The starting design was a 119-residue nanobody (VHH) modelled against holo-[acyl-carrier-protein] synthase from Opitutae, of which the sequence shown may be one domain. Structures and changes in binding were all computed, with none measured at the bench. Residues are numbered sequentially along each chain, without an antibody numbering scheme.

Target sequence: MNIRLEEGGFVLGVGTDLVDVERIRASHQRHGERFLDRVFTAVEQAYCLDHRNPYPHLAARFAAKEALSKAFSTGIGAEFAFTSLSVEHGERSQPLARLDAKGQALLEAVGGTNVLLSLTHTSTLAQAFVLIVRRPG

Starting design: EVQLLESGGGLVQPGGSLRLSCAASGRTISNYFTAWFRQAPGKERELVSEIGDNGKLKYADSVKGRFTISRDNSKNTLYLQMNSLKPEDTAVYYCNAVRLTSGFDLDYWGQGTLVTVSS

A model of the two together, with the target as the first chain:
């Protein structure tokens, strides 16, 4: 479910992250499939690897996980792992955040109801922007 | 900077047990991917077991049911309990800790501890 901006709400956290695409390619080359499995869910891997060049898409999702960890102020670790966020898509192909049990518990603990994502990339750089929001009502 | 120091290796008979320890210093490793690798003479280094940042455990097929990985965050120490040891388990065992960041990988290795399974 996606929050529309005109409905209002409280911003509880913000995070952003910027990732060089080559940094992701290098990590994949160094660690092999373990890199992919450490960072990305099966859904994310399926989506990204279906592209001719998967690395901008993988980099954007790496950035999204880091950005959300910053928005929660936890960083990546025991409370919020790389795979605690899965970037999925809605009916209009918009990126949607799906959280695992740890991520959902953390969202509820901070009083949030939703996570909003925006992802962008060039051939060399990827960025994610993340908001934690509480819907009115 | 993380420094990793393995201990607990040695000579053991087939069917025996050993417990390896990897003491980390410099920084806590609780949010790292931490693992044991091994390298037998003339062979490539291979993953034995790993604890991920999410707490998931992985084991190589050759050690499932015989080896148990664990981590004590209060002691900043990774362990490998090795039971029912076989001659094919003879190798240098290495502790590994990896943290993935936006800019680079932090990838630390110990110097290794030798395990010899022989009668």
């Amino acid at each position: 479910m996606n929050i529309r901006l005109e409905e209002g709400g409280f911003v509880l956290g913000v995070g952003t992250d910027l990732v060089d695409v080559e940094r992701i390619r290098a990590s994949h080359q160094r660690h092999g499939e373990r890199f992919l499995d450490r960072v990305f869910t099966a859904v994310e891997q399926a989506y990204c690897l279906d592209h001719r060049n998967p690395y901008p898409h993988l980099a954007a999702r790496f950035a999204a996980k880091e950005a959300l960890s910053k928005a929660f102020s936890t960083g990546i670790g025991a409370e919020f792992a790389f795979t605690s966020l899965s970037v999925e898509h809605g009916e209009r192909s918009q990126p949607l955040a799906r959280l695992d049990a740890k991520g959902q518990a953390l969202l509820e603990a901070v009083g949030g109801t939703n996570v909003l994502l925006s992802l962008t990339h060039t051939s060399t750089l990827a960025q994610a922007f993340v908001l934690i929001v509480r819907r009115p009502g | 900077e993380v420094q990793l120091l393995e201990s607990g290796g040695g000579l053991v008979q087939p069917g025996g047990s050993l417990r390896l320890s990897c003491a980390a210093s410099g920084r806590t490793i609780s949010n790292y991917f931490t693992a044991w690798f091994r390298q037998a003479p003339g062979k490539e280094r291979e993953l034995v077991s790993e604890i991920g940042d999410n707490g998931k455990l992985k084991y190589a097929d050759s050690v499932k049911g015989r080896f148990t990985i664990s981590r004590d965050n209060s002691k900043n120490t990774l362990y490998l309990q090795m039971n029912s040891l076989k001659p094919e388990d003879t190798a240098v065992y290495y502790c590994n800790a990896v943290r993935l960041t936006s800019g680079f990988d932090l990838d630390y290795w110990g110097q290794g501890t030798l395990v010899t399974v022989s009668s």

The nanobody sat against a largely helical, arginine-rich surface. In its CDR3, L100 lay among target F35, R38, F62 and F82, while D105 formed salt bridges with target R23 and R30. Binder F33 in CDR1 and E50 in CDR2 converged on target R38, and framework F37 rested against target R34.

## Candidate 1

The first candidate was E50W/N54Y/L100F/S102I. In CDR2, E50 had paired with target R38, and N54 had hydrogen-bonded to target T83 and K102. In CDR3, L100 had occupied the phenylalanine cluster, and S102 had bonded to target D17 and R23.

These mutations were predicted to reduce binding sharply, and no reliable pose emerged. Replacing three polar contact residues with bulky, largely nonpolar ones may have been responsible, although no mutation was isolated.

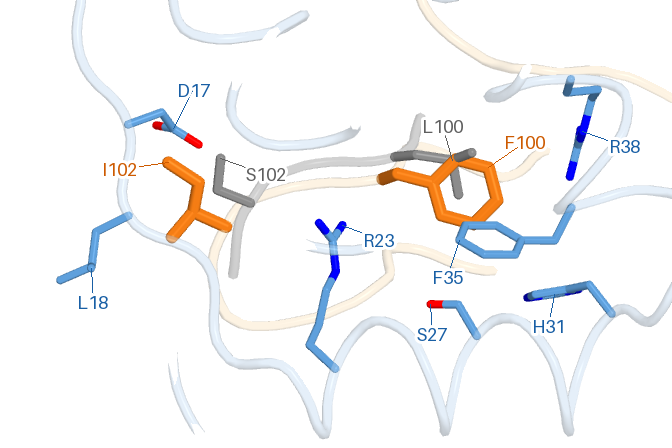
L100F and S102I near target D17, R23, F35 and R38, with old side chains in gray, new ones in orange and target residues in blue. Only one of the repeated predictions is pictured each time, with dashes for its possible hydrogen bonds; the description keeps to bonds found in a majority of the models.

## Candidate 2

F33W/L100N changed two residues that both lay against target R38 and F82. The variant was predicted to lose much of its affinity and could not be placed with confidence. Asparagine is probably a poor partner for a cluster of phenylalanines, and tryptophan may have crowded the shared surface.

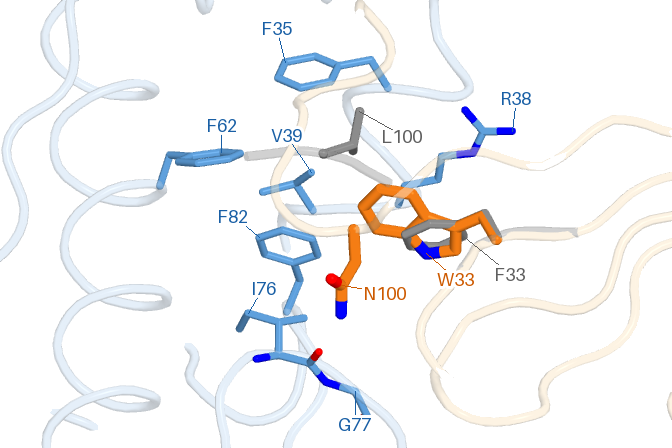
L100N and F33W, laid onto the earlier pose, near target F35, R38, F62 and F82.

## Candidate 3

D53F/V98Q/T101D/G103D altered CDR2 and CDR3. D53 had touched target A81 and bonded to the backbone of target F82, V98 had rested on target H31, and T101 had made a backbone hydrogen bond to target R23, which G103 grazed.

Predicted affinity was severely compromised, and the pose was uncertain. Phenylalanine cannot reproduce an aspartate's hydrogen bond, and the added acids may have been repelled by target D17 or E66.

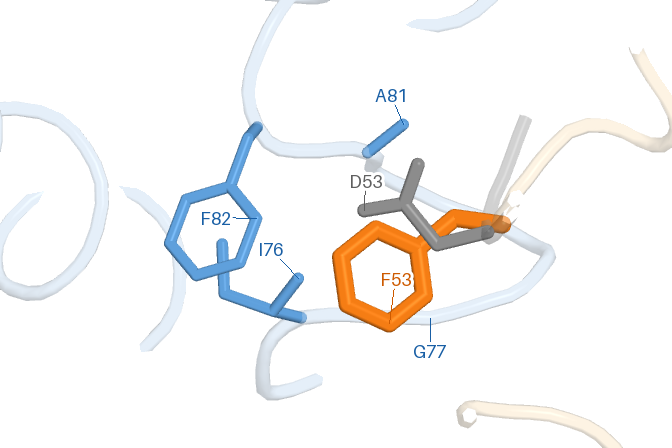
D53F, laid onto the earlier pose, near target G77, A81 and F82.

## Candidate 4

V98L/L100F enlarged two hydrophobic CDR3 residues, one beside target H31 and the other in the phenylalanine cluster. The pair tightened the predicted hold on the target and became the working design.

L98 reached target R34 as well as H31. F100 gave up target R38 but contacted H31, F35, V39, F62 and F82, suggesting a better-filled pocket. Binder E50 gained a salt bridge with target R34, while binder N54 exchanged its bond to target T83 for contact with A81. Binder K58 came near the like-charged target R38. The presence of L100F here also suggested that the first candidate's trouble lay in its other mutations.

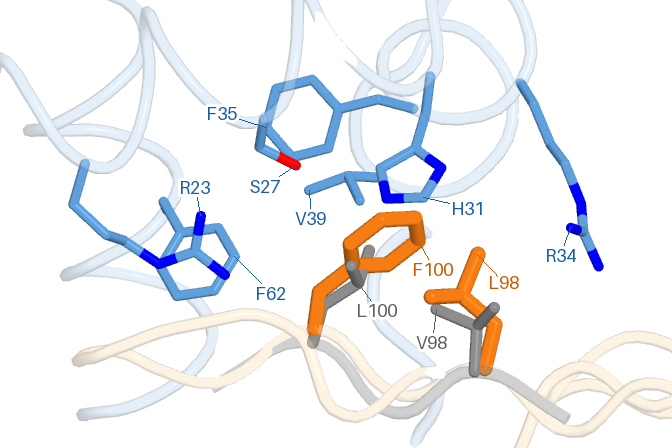
L100F and V98L near target H31, R34, F35, V39 and F62.

## Candidate 5

In N54G/N96T/R99M, the replaced N54 had contacted target A81 and K102, N96 had hydrogen-bonded to target R34, and R99 had brushed target I76. This set underperformed the working design by a wide predicted margin.

G54 and M99 made no stable contact, T96 only skimmed target R34, and binder L98 lost that arginine too. Weaker anchoring at both R34 and the CDR2 edge was a plausible cause.

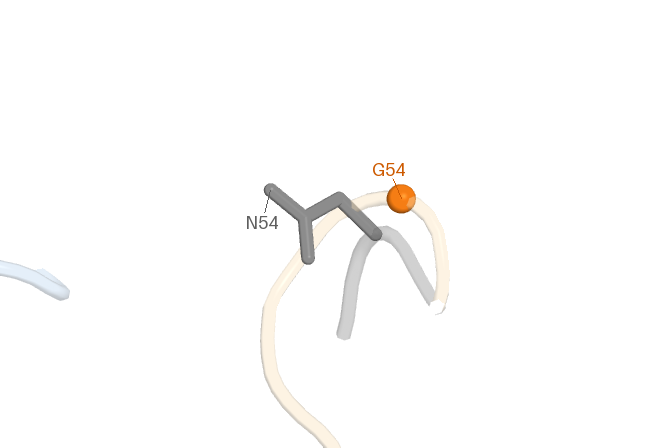
N54G, with the old binder laid onto the new pose and no target residue near enough to draw.

## Candidate 6

T101I/S102G/D107I replaced three polar CDR3 residues. T101 and S102 had bonded through their backbones to target R23, S102 also to target D17, and D107 had paired with target R30.

Predicted binding was far worse than that of the working design, with no dependable pose. Losing the serine hydroxyl and the aspartate's charge probably deprived the loop of two polar anchors.

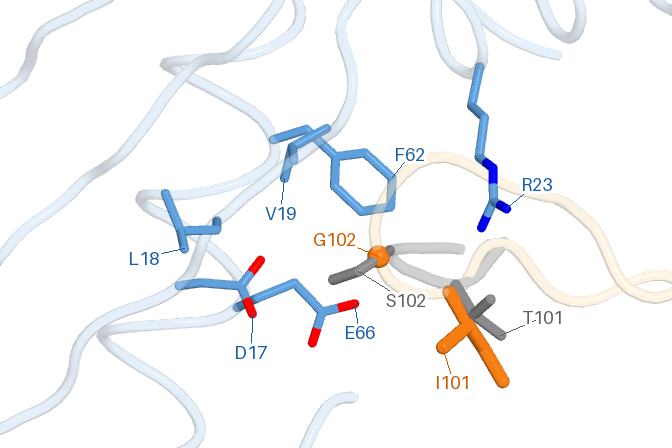
S102G and T101I near target D17, R23, F62 and E66.

## Candidate 7

A35Y/G55W/T101E/D105T touched all three CDRs. A35 had grazed target R34, G55 had lacked a steady partner, T101 had bonded to target R23, and D105 had engaged target R23, S27 and H31.

The mutations were predicted to weaken binding greatly, and the complex could not be modelled confidently. Threonine cannot sustain the salt bridge of D105, a likely cost, though the other mutations may have contributed.

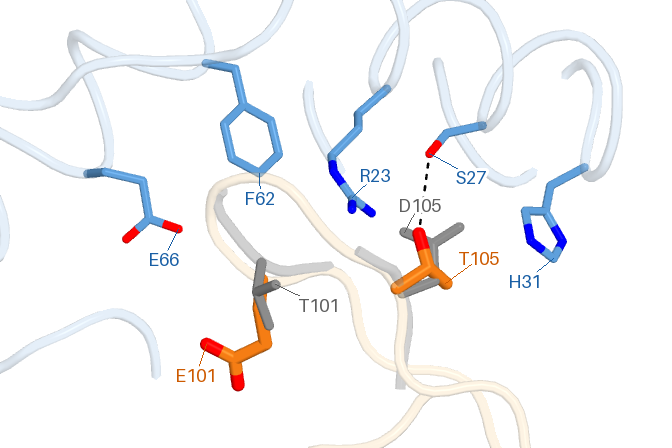
D105T and T101E near target R23, S27, H31 and E66.

## Candidate 8

A35N/R99N/T101I/G103T combined replacement of T101, with its backbone bond to target R23, and of three residues that only lightly touched target R34, I76 and R23, respectively.

The variant was expected to lose considerable affinity and had no trustworthy pose. Every candidate replacing T101, whether with an acid or isoleucine, had behaved this way, so threonine may have supported the loop's shape. It was never changed alone, however.

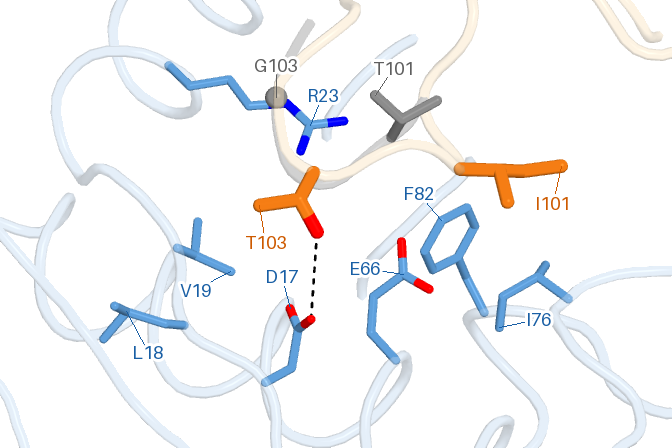
T101I and G103T near target D17, R23, E66 and F82.

## Candidate 9

Y32W/G52L/G103E changed peripheral positions. Y32 in CDR1 and G52 in CDR2 had made no lasting contact, and G103 had only brushed target R23. Predicted affinity improved, and all three mutations were carried forward.

L52 now lay against target R38, and binder N31 gained a hydrogen bond to the backbone of target A78. W32 still had no steady partner, and E103 formed no salt bridge. Leucine covering the arginine's aliphatic stem offered a plausible but untested explanation.

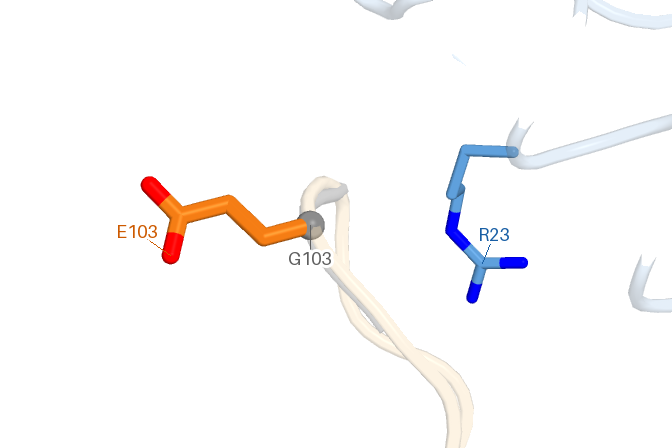
G103E beside target R23.

## Candidate 10

E50L/D105G removed two acids. E50 had bridged target R34 and R38, while D105 had paired with target R23 and hydrogen-bonded to S27 and H31.

The modelled hold became much looser, and no convincing pose remained. As in the earlier candidates lacking either acid, the likely difficulty was that target arginines were left without their countercharges.

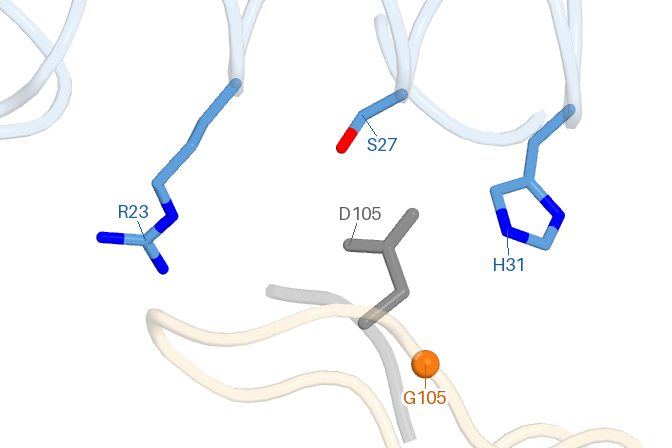
D105G near target R23, S27 and H31.

## Candidate 11

L52F/D53L/F100Y replaced the leucine on target R38, the aspartate bonded to the backbone of target F82, and the pocket phenylalanine. The set was predicted to underperform the working design.

F52 only skimmed target D37 and R38. L53 lay against target G77, A81 and F82 without the hydrogen bond. Y100 stayed in the pocket and bonded to target R38 but lost H31. The new contacts apparently did not repay those surrendered.

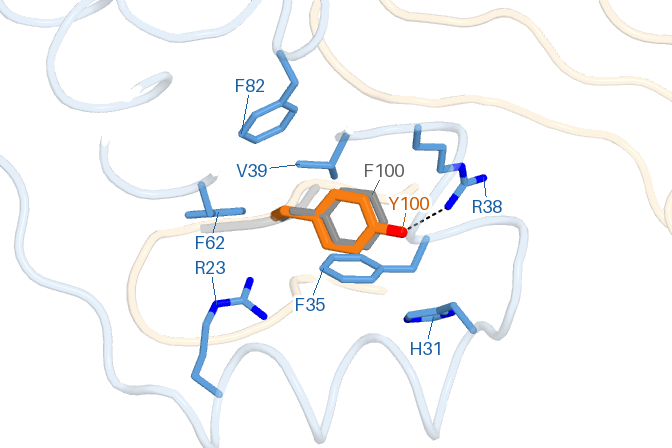
F100Y near target H31, F35, R38, F62 and F82.

## Candidate 12

A35Y/F100M enlarged an alanine at the edge of target R34 and replaced the ring in the hydrophobic pocket. Computed binding was far poorer than that of the working design.

Y35 settled against target R34, and binder E103 gained a backbone bond to target R23. M100, however, kept only target F35, V39 and F62, losing H31 and F82, and binder D105 lost its bond to target H31. Flexible methionine probably filled the pocket less well than phenylalanine.

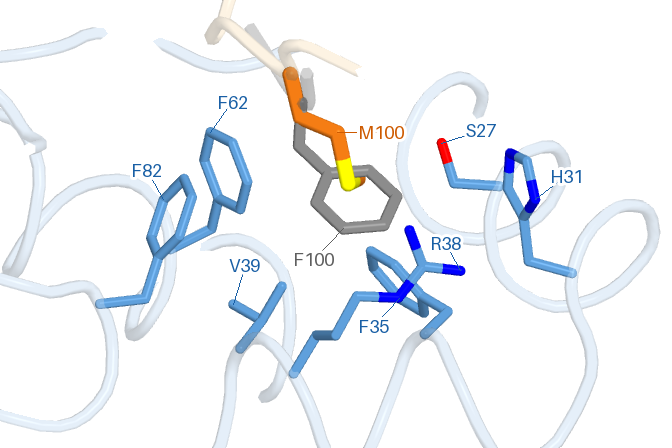
F100M near target H31, F35, V39, F62 and F82.

## Candidate 13

F33E/D53L/N54Y altered F33, which had rested on target R38 and F82, together with D53 and N54, hydrogen-bonded to target F82 and K102, respectively. These mutations were predicted to reduce binding substantially.

E33 formed a salt bridge with target R38 but lost F82. L53 made only marginal contact, and Y54 touched target A81 without bonding to K102. Binder R99 gained a bond to target I76, while binder N31 lost its bond to target A78. An extra charge pair seemed insufficient to offset the weakened contact around target F82.

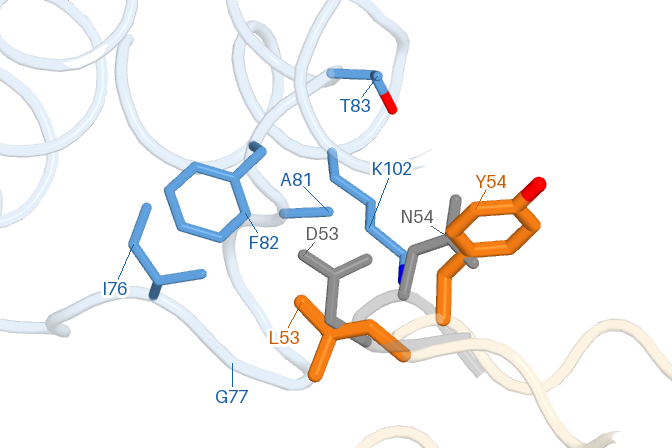
N54Y and D53L near target A81, F82, T83 and K102.

## Candidate 14

In T28S/N31T/K58I/F104G, the original T28 had lacked a steady partner, N31 had contacted target G77 and A78, K58 had lain near target R38, and F104 had bonded through its backbone to target R23. The variant was predicted to gain affinity and became the working design.

S28 remained out of steady contact, and T31 kept target G77 but not the bond to A78. G104 preserved the backbone bond, which needs no ring. I58 only grazed target R38, so relief of charge repulsion may explain the gain, though this mutation was not isolated.

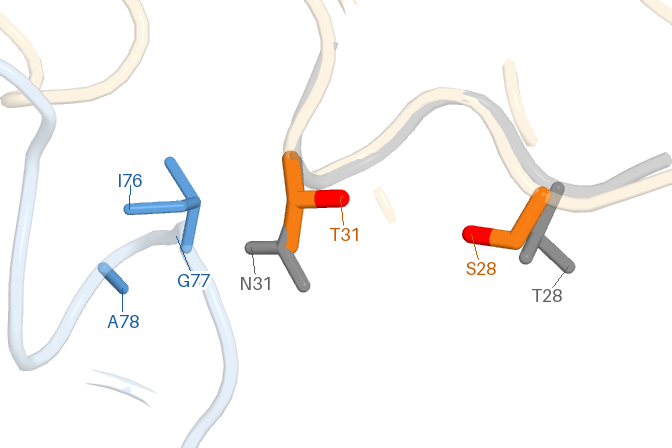
N31T and T28S near target I76, G77 and A78.

## Candidate 15

F33L/D107I replaced the ring lying on target R38 and F82 and the acid paired with target R30. Predicted affinity was heavily compromised.

L33 retained target R38 but, like glutamate before it, no longer reached F82. I107 touched target R30 and H31 without a salt bridge. Either loss could have accounted for the decline.

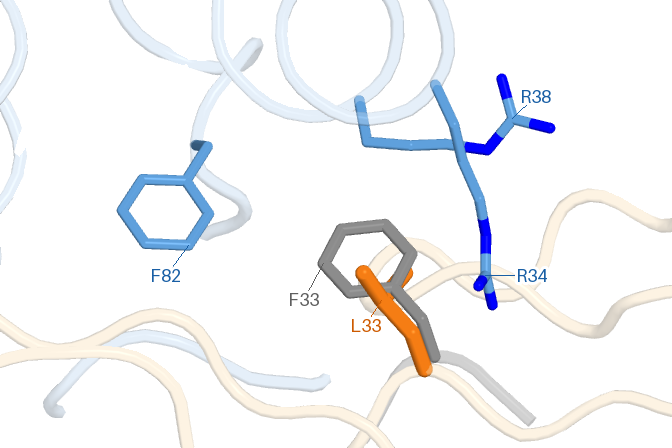
F33L near target R34, R38 and F82.

## Candidate 16

L98V/S102F restored the original valine at a position resting on target H31 and replaced the serine bonded to target D17. The pair left the predicted hold looser than that of the working design.

V98 still contacted target H31. F102 brushed target D17, L18, V19, R23, F62 and E66 without packing firmly on any. These glancing contacts probably could not replace the hydrogen bond, although the smaller valine may also have mattered.

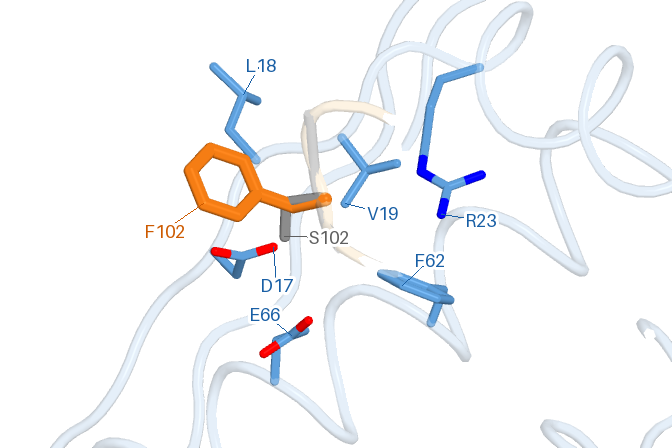
S102F near target D17, R23, F62 and E66.

## The resulting design

The best design was candidate 14, which carried T28S/N31T/Y32W/G52L/K58I/V98L/L100F/G103E/F104G. Its interface was modelled with confidence, and its predicted binding was far better than that of the starting design.

Final design: EVQLLESGGGLVQPGGSLRLSCAASGRSISTWFTAWFRQAPGKERELVSEILDNGKLIYADSVKGRFTISRDNSKNTLYLQMNSLKPEDTAVYYCNALRFTSEGDLDYWGQGTLVTVSS

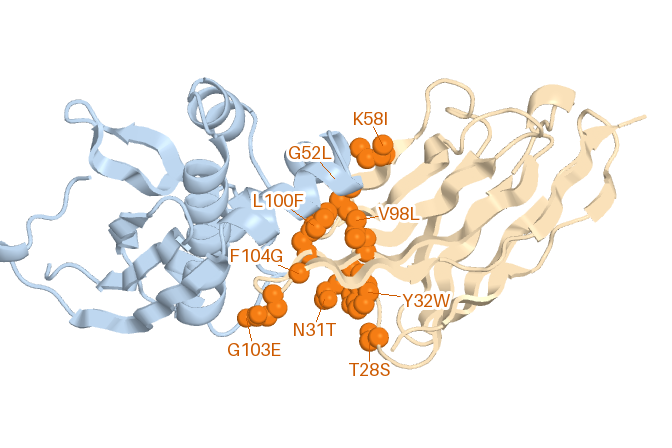
The whole final complex, with the target in pale blue, the binder in pale orange and side chains differing from the start as orange spheres.

The predictions favored a hydrophobic core flanked by acids facing the target's arginines. The core comprised binder F100 among target H31, F35, V39, F62 and F82, binder F33 on target R38 and F82, and leucines at binder positions 52 and 98. The acids were binder E50 for target R34 and R38, D105 for target R23, and D107 for target R30. Small polar residues at binder positions 53, 54, 96, 101 and 102 supplied side-chain or backbone hydrogen bonds, whereas position 104 needed no side chain.

Because mutations always came in groups, these preferences remained inferences. The predictions disfavored removing those acids, replacing either core phenylalanine, and trading hydrogen-bonding residues for hydrophobic bulk, and they hinted that a positive charge is best kept away from target R38.